Design review: a minibinder against a Planctomycetales DUF86 domain-containing protein

Target sequence: MTKDFDAHKLTWAVLLGRWVQFARSALALPDDAMGRALRASVPDIIGLQAVTMALGEAELLEPDERALGLDRARVLIQRHTRNLHTLFKDEGLPAKLTELIDDANDAVQQVEAMFDE

Starting binder sequence: MDEKEERYLKLELKAAKIAKKAFDRMIEYAKKHPGDTELAEIVRKFKDETPEFFDLYKKYIEEKLKEL

Predicted complex (target, then binder):
């Protein structure tokens, strides 16, 4: 069967790029309290992206794995968002990070809509 | 008892393998569609970096599972 790559998976590839760029930037920060806190977020960010990409390959997951993956993706987004808001509580969350969080929530909602039938 | 966390971590390990395969397919798509220059730049940039992040993440999850 000849197919073009699914456009929804390309959207998730772009989100992966944004999160990997965030992780790369965080790893380059000075070793001060802010830099260390942002670097501690990196595993959750990569995990969130891996889980959402895997949910996009739903045929490779059992139904209980899909449900667990959606639950985990929401836990990871909520944990990361809470940590960032705590870290930036006095300055306010930078627009670039807000955009990344919004993009991640949109991706999870898109995957959840796919499973509502 | 950390049974829920263990289930999460095992799922995340499987997800890292699937995500790497999905990214390999993105690389092949970009080769077939060179006119999409923005996507090609994203894929080219992360082709060299992204498999390392998933491999490092996999190692991280394996260590977390040992801690349970």
């Amino acid at each position: 069967m000849t197919k073009d790559f699914d456009a929804h998976k390309l959207t998730w590839a772009v989100l992966l790029g944004r999160w990997v760029q965030f992780a790369r930037s965080a790893l380059a920060l000075p070793d001060d309290a802010m830099g260390r806190a942002l670097r501690a977020s990196v595993p959750d960010i990569i995990g969130l992206q891996a889980v959402t990409m895997a949910l996009g390959e739903a045929e490779l997951l059992e139904p209980d794995e899909r449900a667990l993956g959606l639950d985990r993706a929401r836990v990871l987004i909520q944990r990361h968002t809470r940590n960032l808001h705590t870290l930036f509580k006095d300055e306010g969350l930078p627009a670039k990070l807000t955009e990344l969080i919004d993009d991640a929530n949109d991706a999870v909602q898109q995957v959840e809509a796919m499973f509502d039938e | 008892m950390d049974e829920k966390e263990e289930r999460y971590l095992k799922l995340e390990l499987k997800a890292a393998k699937i995500a790497k395969k999905a990214f390999d397919r993105m690389i092949e798509y970009a080769k077939k569609h060179p006119g999409d220059t923005e996507l090609a730049e994203i894929v080219r940039k992360f082709k060299d970096e992204t498999p390392e992040f998933f491999d490092l993440y996999k190692k991280y999850i394996e260590e977390k599972l040992k801690e349970l």

The site was mostly helical, with a hydrophobic middle around target L16, V20, I46 and A50, bordered by charged residues including K9, E57, E65 and R72. The 68-residue binder laid two helices across it. All structures were computed, and every statement about binding is a prediction drawn from them, not a measurement. Each trial mutated the template, meaning the best design up to that point.

Trial 1. The mutation I to L at position 42, in the binder's second helix, left predicted binding about unchanged. Isoleucine had grazed target V14, and leucine packed against it, but the closer contact brought no evident benefit. The template kept I42.

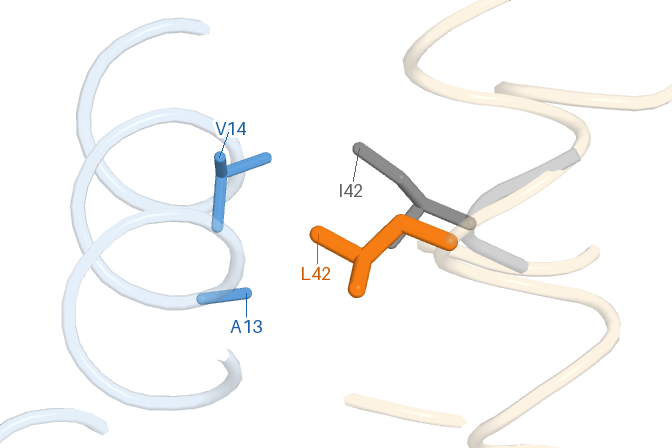
I to L at binder position 42 near target A13 and V14, with the old side chain gray, the new one orange and target residues blue. Here and below, any dashes link polar atoms that lie close in one sampled model; the text goes by what most predictions agree on, which may be fewer bonds.

Trial 2. The model indicated that Y to E at position 29, in the first helix, left binding essentially intact. Tyrosine had rested on target F5 and L10, while glutamate made no lasting contact, so that packing seemed dispensable. The mutation was not adopted.

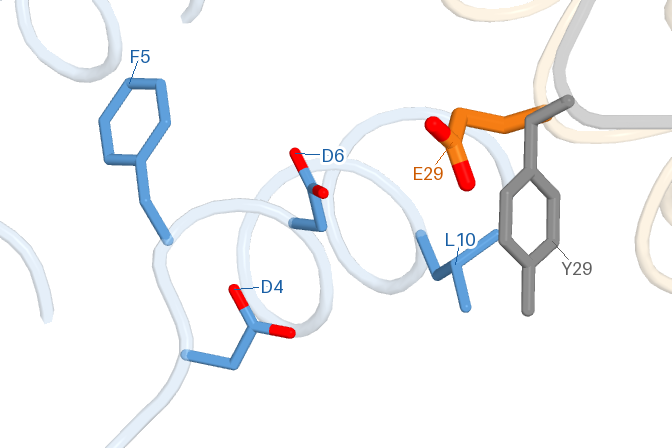
Y to E at binder position 29, with target D4, F5, D6 and L10.

Trial 3. With K to Y at position 14 and R to K at position 25, the binder was predicted to bind far less avidly. In the first helix, K14 had formed a salt bridge with target E65 and a hydrogen bond to the L60 backbone, while R25 had paired with target E57. The variant could not be placed reliably on the target. Losing the charge at 14 was a plausible cause, but neither mutation was tested alone. Both were dropped.

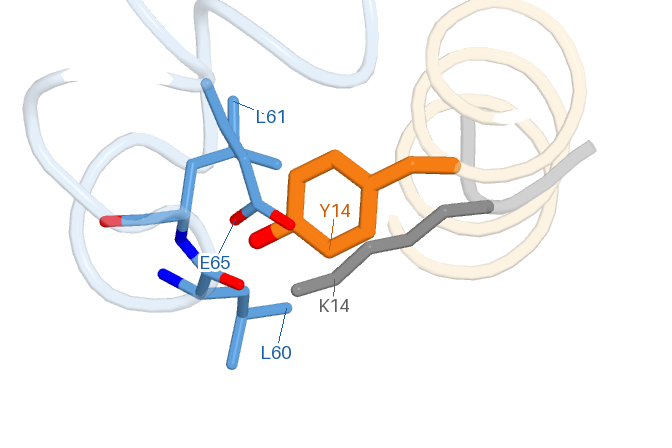
K to Y at binder position 14, overlaid on the earlier design's pose, with target L60, L61 and E65.

Trial 4. The model suggested that K to R at position 4 and L to I at position 39 left affinity about where it was. Arginine preserved lysine's salt bridge with target D71. In the second helix, isoleucine packed against target L10, which leucine had only brushed. Neither conservative change was kept.

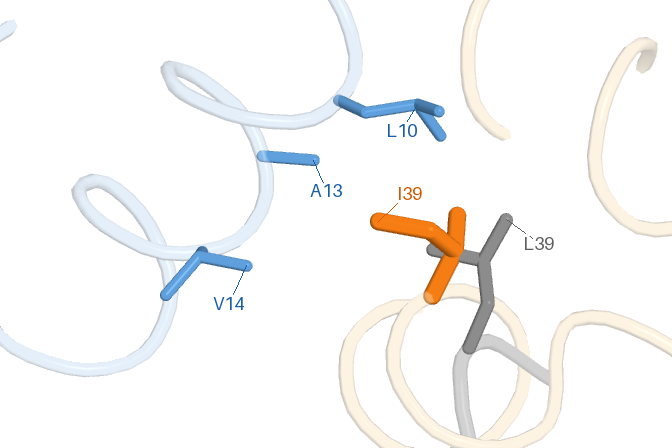
L to I at binder position 39, with target L10, A13 and V14.

Trial 5. For the variant with L to F at position 39, the modelled interface bound better. The ring packed against target K9 and A13, and neighboring binder E38 gained contact with target L10. Phenylalanine probably filled space that the smaller leucine and isoleucine could not. This became the template.

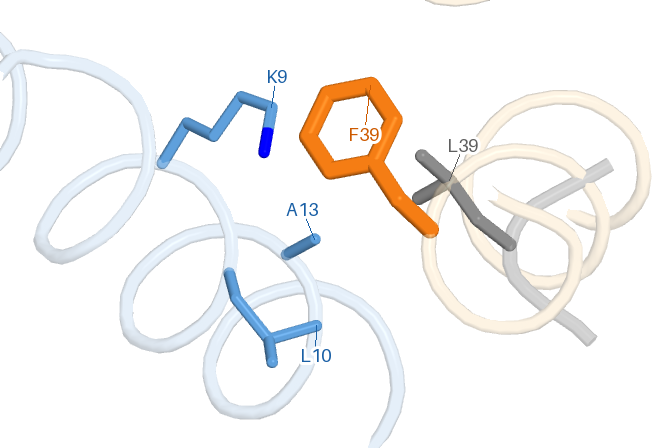
L to F at binder position 39, with target K9, L10 and A13.

Trial 6. With E to N at position 12, the predicted grip was looser. This first-helix glutamate had packed on target R72 and formed a salt bridge with it. Neutral asparagine only skimmed target G47, V51 and R72, and binder E5 also lost its bridge to R72. The arginine apparently needed an acidic partner, and the mutation was discarded.

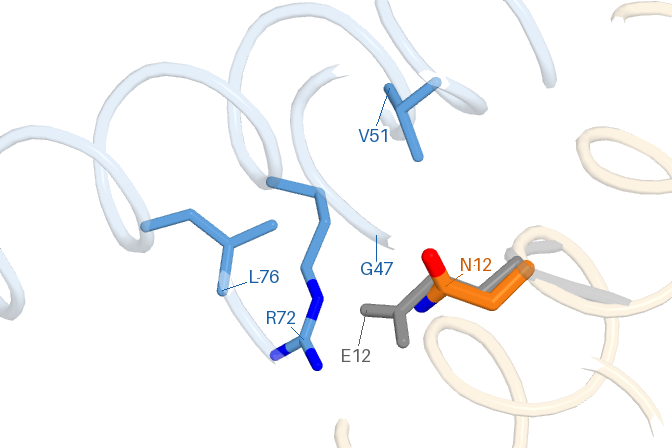
E to N at binder position 12, with target G47, V51, R72 and L76.

Trial 7. Together, E to D at position 12 and A to S at position 22 improved predicted binding. Aspartate, though as short as asparagine, retained the salt bridge to target R72, suggesting that charge mattered more than length. Serine kept alanine's packing on target E57 and added a hydrogen bond to it. Both entered the template, their separate contributions unknown.

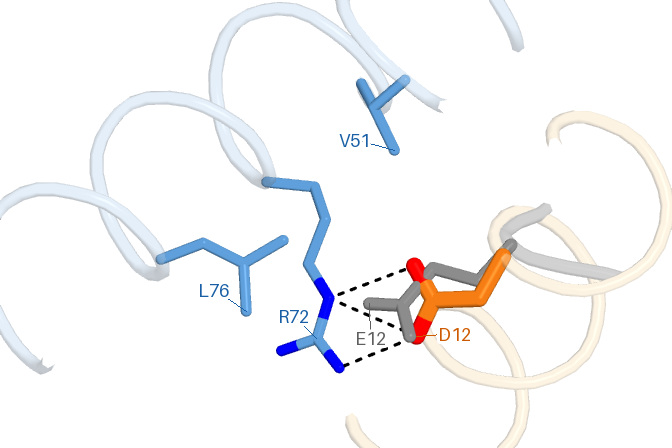
E to D at binder position 12, with target V51, R72 and L76.

Trial 8. According to the model, K to I at position 21 and F to N at position 46 strengthened the interface. Position 21 made no stable target contact before or after. In the second helix, phenylalanine had lain on target G17 and V20, whereas asparagine lay on L16 and V20. Binder L11, S22 and R25 gained contacts with target R72, M53 and E59, respectively. The binder may have settled differently, but the credit could not be divided. Both mutations were carried forward.

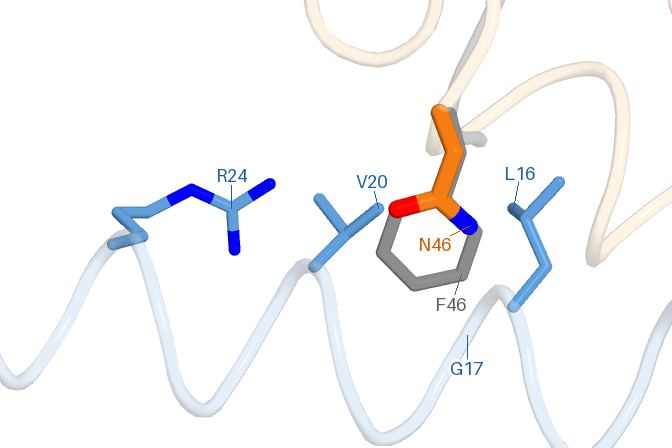
F to N at binder position 46, with target L16, G17, V20 and R24.

Trial 9. With A to V at position 16 and F to N at position 53, the binder was expected to bind less avidly. Position 16 just touched target A50 either way. Binder F53 had covered a hydrophobic patch of target W19, V20, A23, L27 and I46, of which asparagine reached only I46. Uncovering that patch was the likelier cause, though it was not isolated. The template stood.

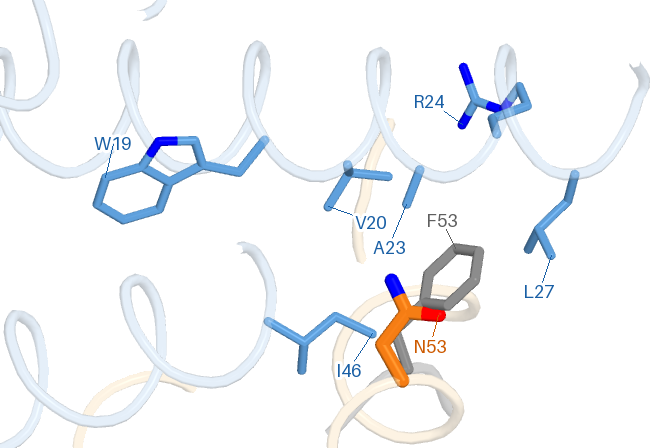
F to N at binder position 53, with target W19, V20, A23, R24, L27 and I46.

Trial 10. The model suggested that I to L at position 18 and F to Y at position 54 lowered affinity. In the first helix, leucine kept isoleucine's contacts with target A54, L60 and L61 but lost E57. In the second, tyrosine hydrogen-bonded to target Q49 but gave up phenylalanine's packing on W19 and M53. The new bond apparently did not repay the lost packing, and neither mutation was retained.

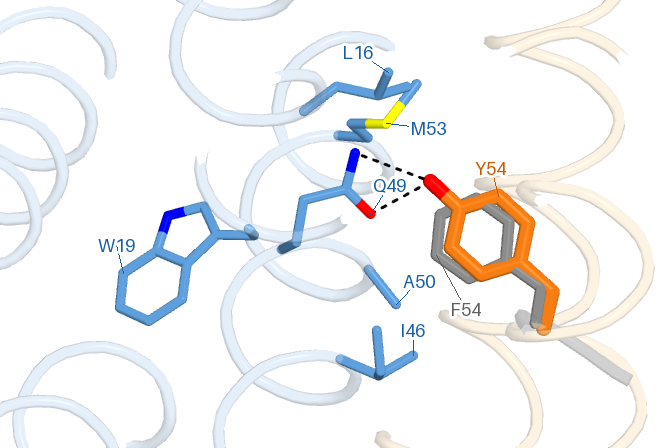
F to Y at binder position 54, with target L16, W19, I46, Q49, A50 and M53.

Trial 11. For the variant with E to K at position 62, the modelled interface bound better. Neither side chain, late in the second helix, made a persistent target contact. Elsewhere, binder Y8 lost its hydrogen bond to target D71, and binder R25 its bridge to target E59. The contacts did not explain the gain. This became the template.

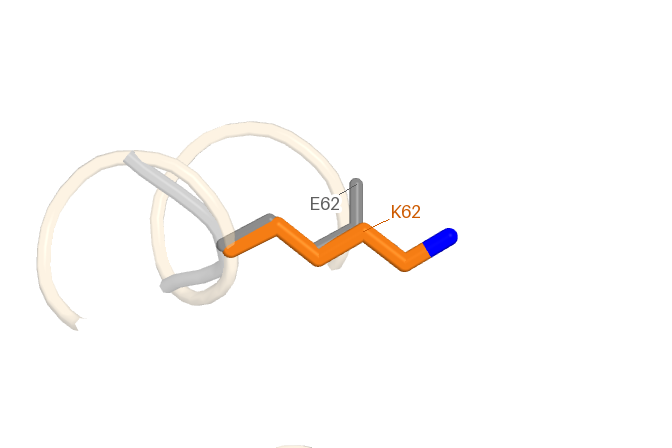
E to K at binder position 62, with no target residue close enough to be drawn.

Trial 12. With E to D at position 5 and L to V at position 11, the predicted grip loosened. Position 5 stayed clear of the target in both forms. Binder L11 had spanned target L68 and R72, but valine reached only L68, and binder D36 lost its salt bridge with target K9. The shorter reach at 11 may have been responsible. Both mutations were dropped.

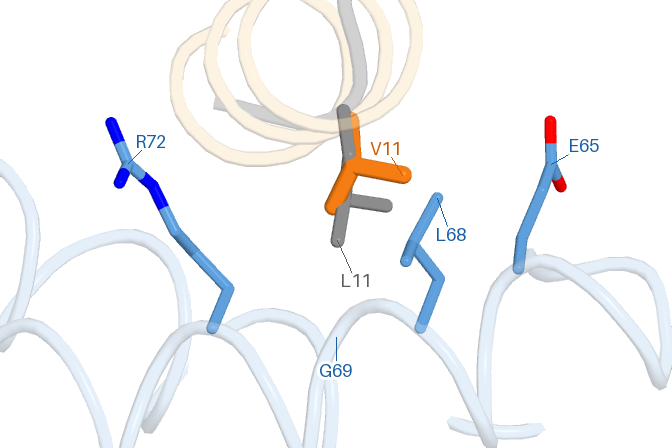
L to V at binder position 11, with target E65, L68, G69 and R72.

Trial 13. The mutation I to V at position 18 weakened predicted binding. Valine, one carbon smaller, still met target A54, E57 and L60 but no longer L61. Like leucine earlier, it covered only part of isoleucine's footprint, which suggested a shape-sensitive site. The template kept I18.

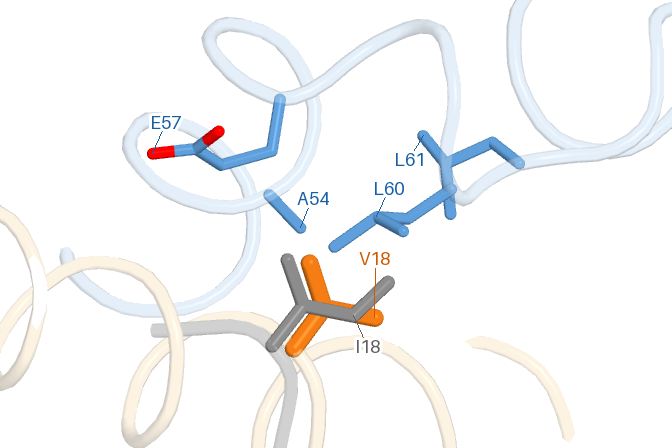
I to V at binder position 18, with target A54, E57, L60 and L61.

Trial 14. The model indicated that Y to Q at position 8 greatly weakened the interface. Early in the first helix, tyrosine had packed against target L68, R72 and V75. Glutamine only grazed target L68, D71 and R72, and binder L11 also lost R72. A flexible polar side chain seemed a poor substitute for the broad ring, so Y8 stayed.

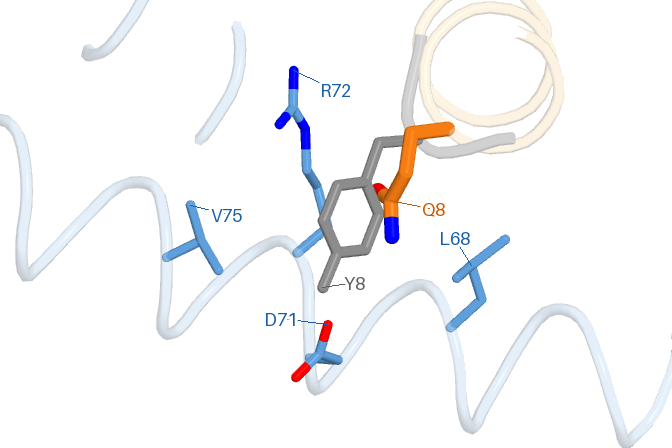
Y to Q at binder position 8, with target L68, D71, R72 and V75.

Trial 15. With I to W at position 18 and M to L at position 26, the binder was expected to bind much less avidly. Of isoleucine's partners, tryptophan retained only target L60, perhaps being too bulky to fit. Leucine at 26 kept methionine's contact with target A13 but traded F5 for K9. Earlier results cast suspicion on position 18 without clearing position 26. Neither mutation was kept.

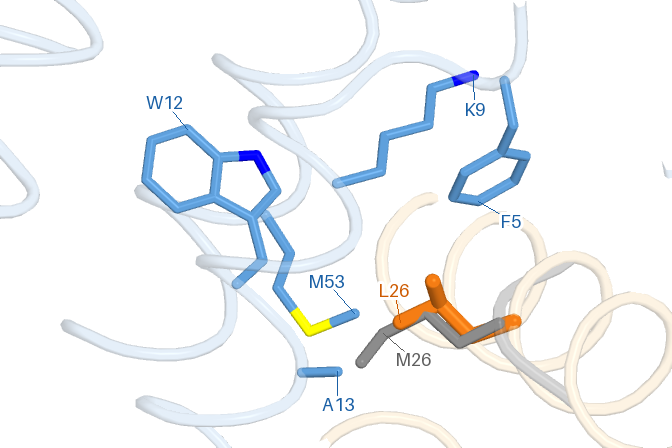
M to L at binder position 26, with target F5, K9, W12, A13 and M53.

Trial 16. The model suggested that E to D at position 38 left affinity lower than before. This second-helix glutamate had packed against target L10, while aspartate made no lasting contact. Since the charge was the same, side-chain length probably mattered here. The template kept E38.

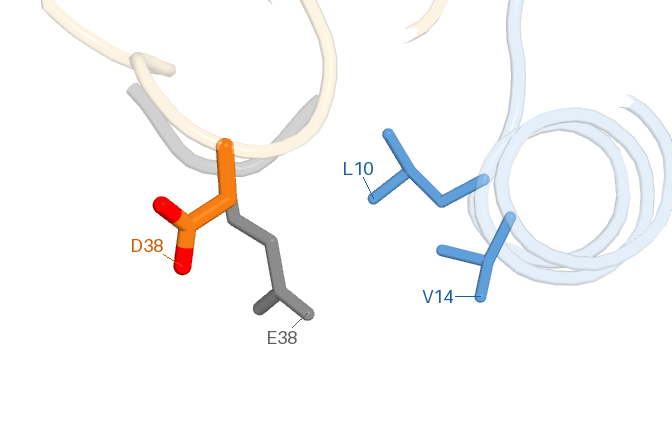
E to D at binder position 38, with target L10 and V14.

The best design was the template from trial 11, carrying E to D at position 12, K to I at 21, A to S at 22, L to F at 39, F to N at 46 and E to K at 62. It was predicted to bind far better than the start, with a confidently modelled interface.

Final binder sequence: MDEKEERYLKLDLKAAKIAKISFDRMIEYAKKHPGDTEFAEIVRKNKDETPEFFDLYKKYIKEKLKEL

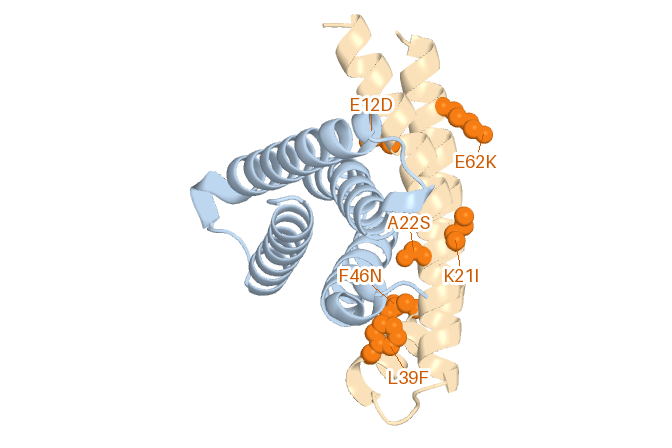
The whole final complex, with the target pale blue, the binder pale orange and side chains that differ from the start as orange spheres.

For this target, the predictions favored well-fitted packing supported by complementary charges. The clearest preferences were binder Y8 over target L68, R72 and V75, binder I18 against target A54, E57, L60 and L61, and binder F39 against target K9 and A13. They also favored an acid at binder position 12 facing target R72, and the longer glutamate at 38 beside target L10.

Paired mutations gave less certain support for binder F53 and F54 on the hydrophobic patch around target W19, binder L11 on target L68 and R72, and binder K14 and S22 facing target E65 and E57, respectively. Binder I21 and N46 were favored as a pair, and K62 for no visible reason. The changes to avoid, on these predictions, were small polar replacements for the rings at 8 and 53, loss of charge at 12 or 14, shortening at 11 or 38, and reshaping the isoleucine at 18.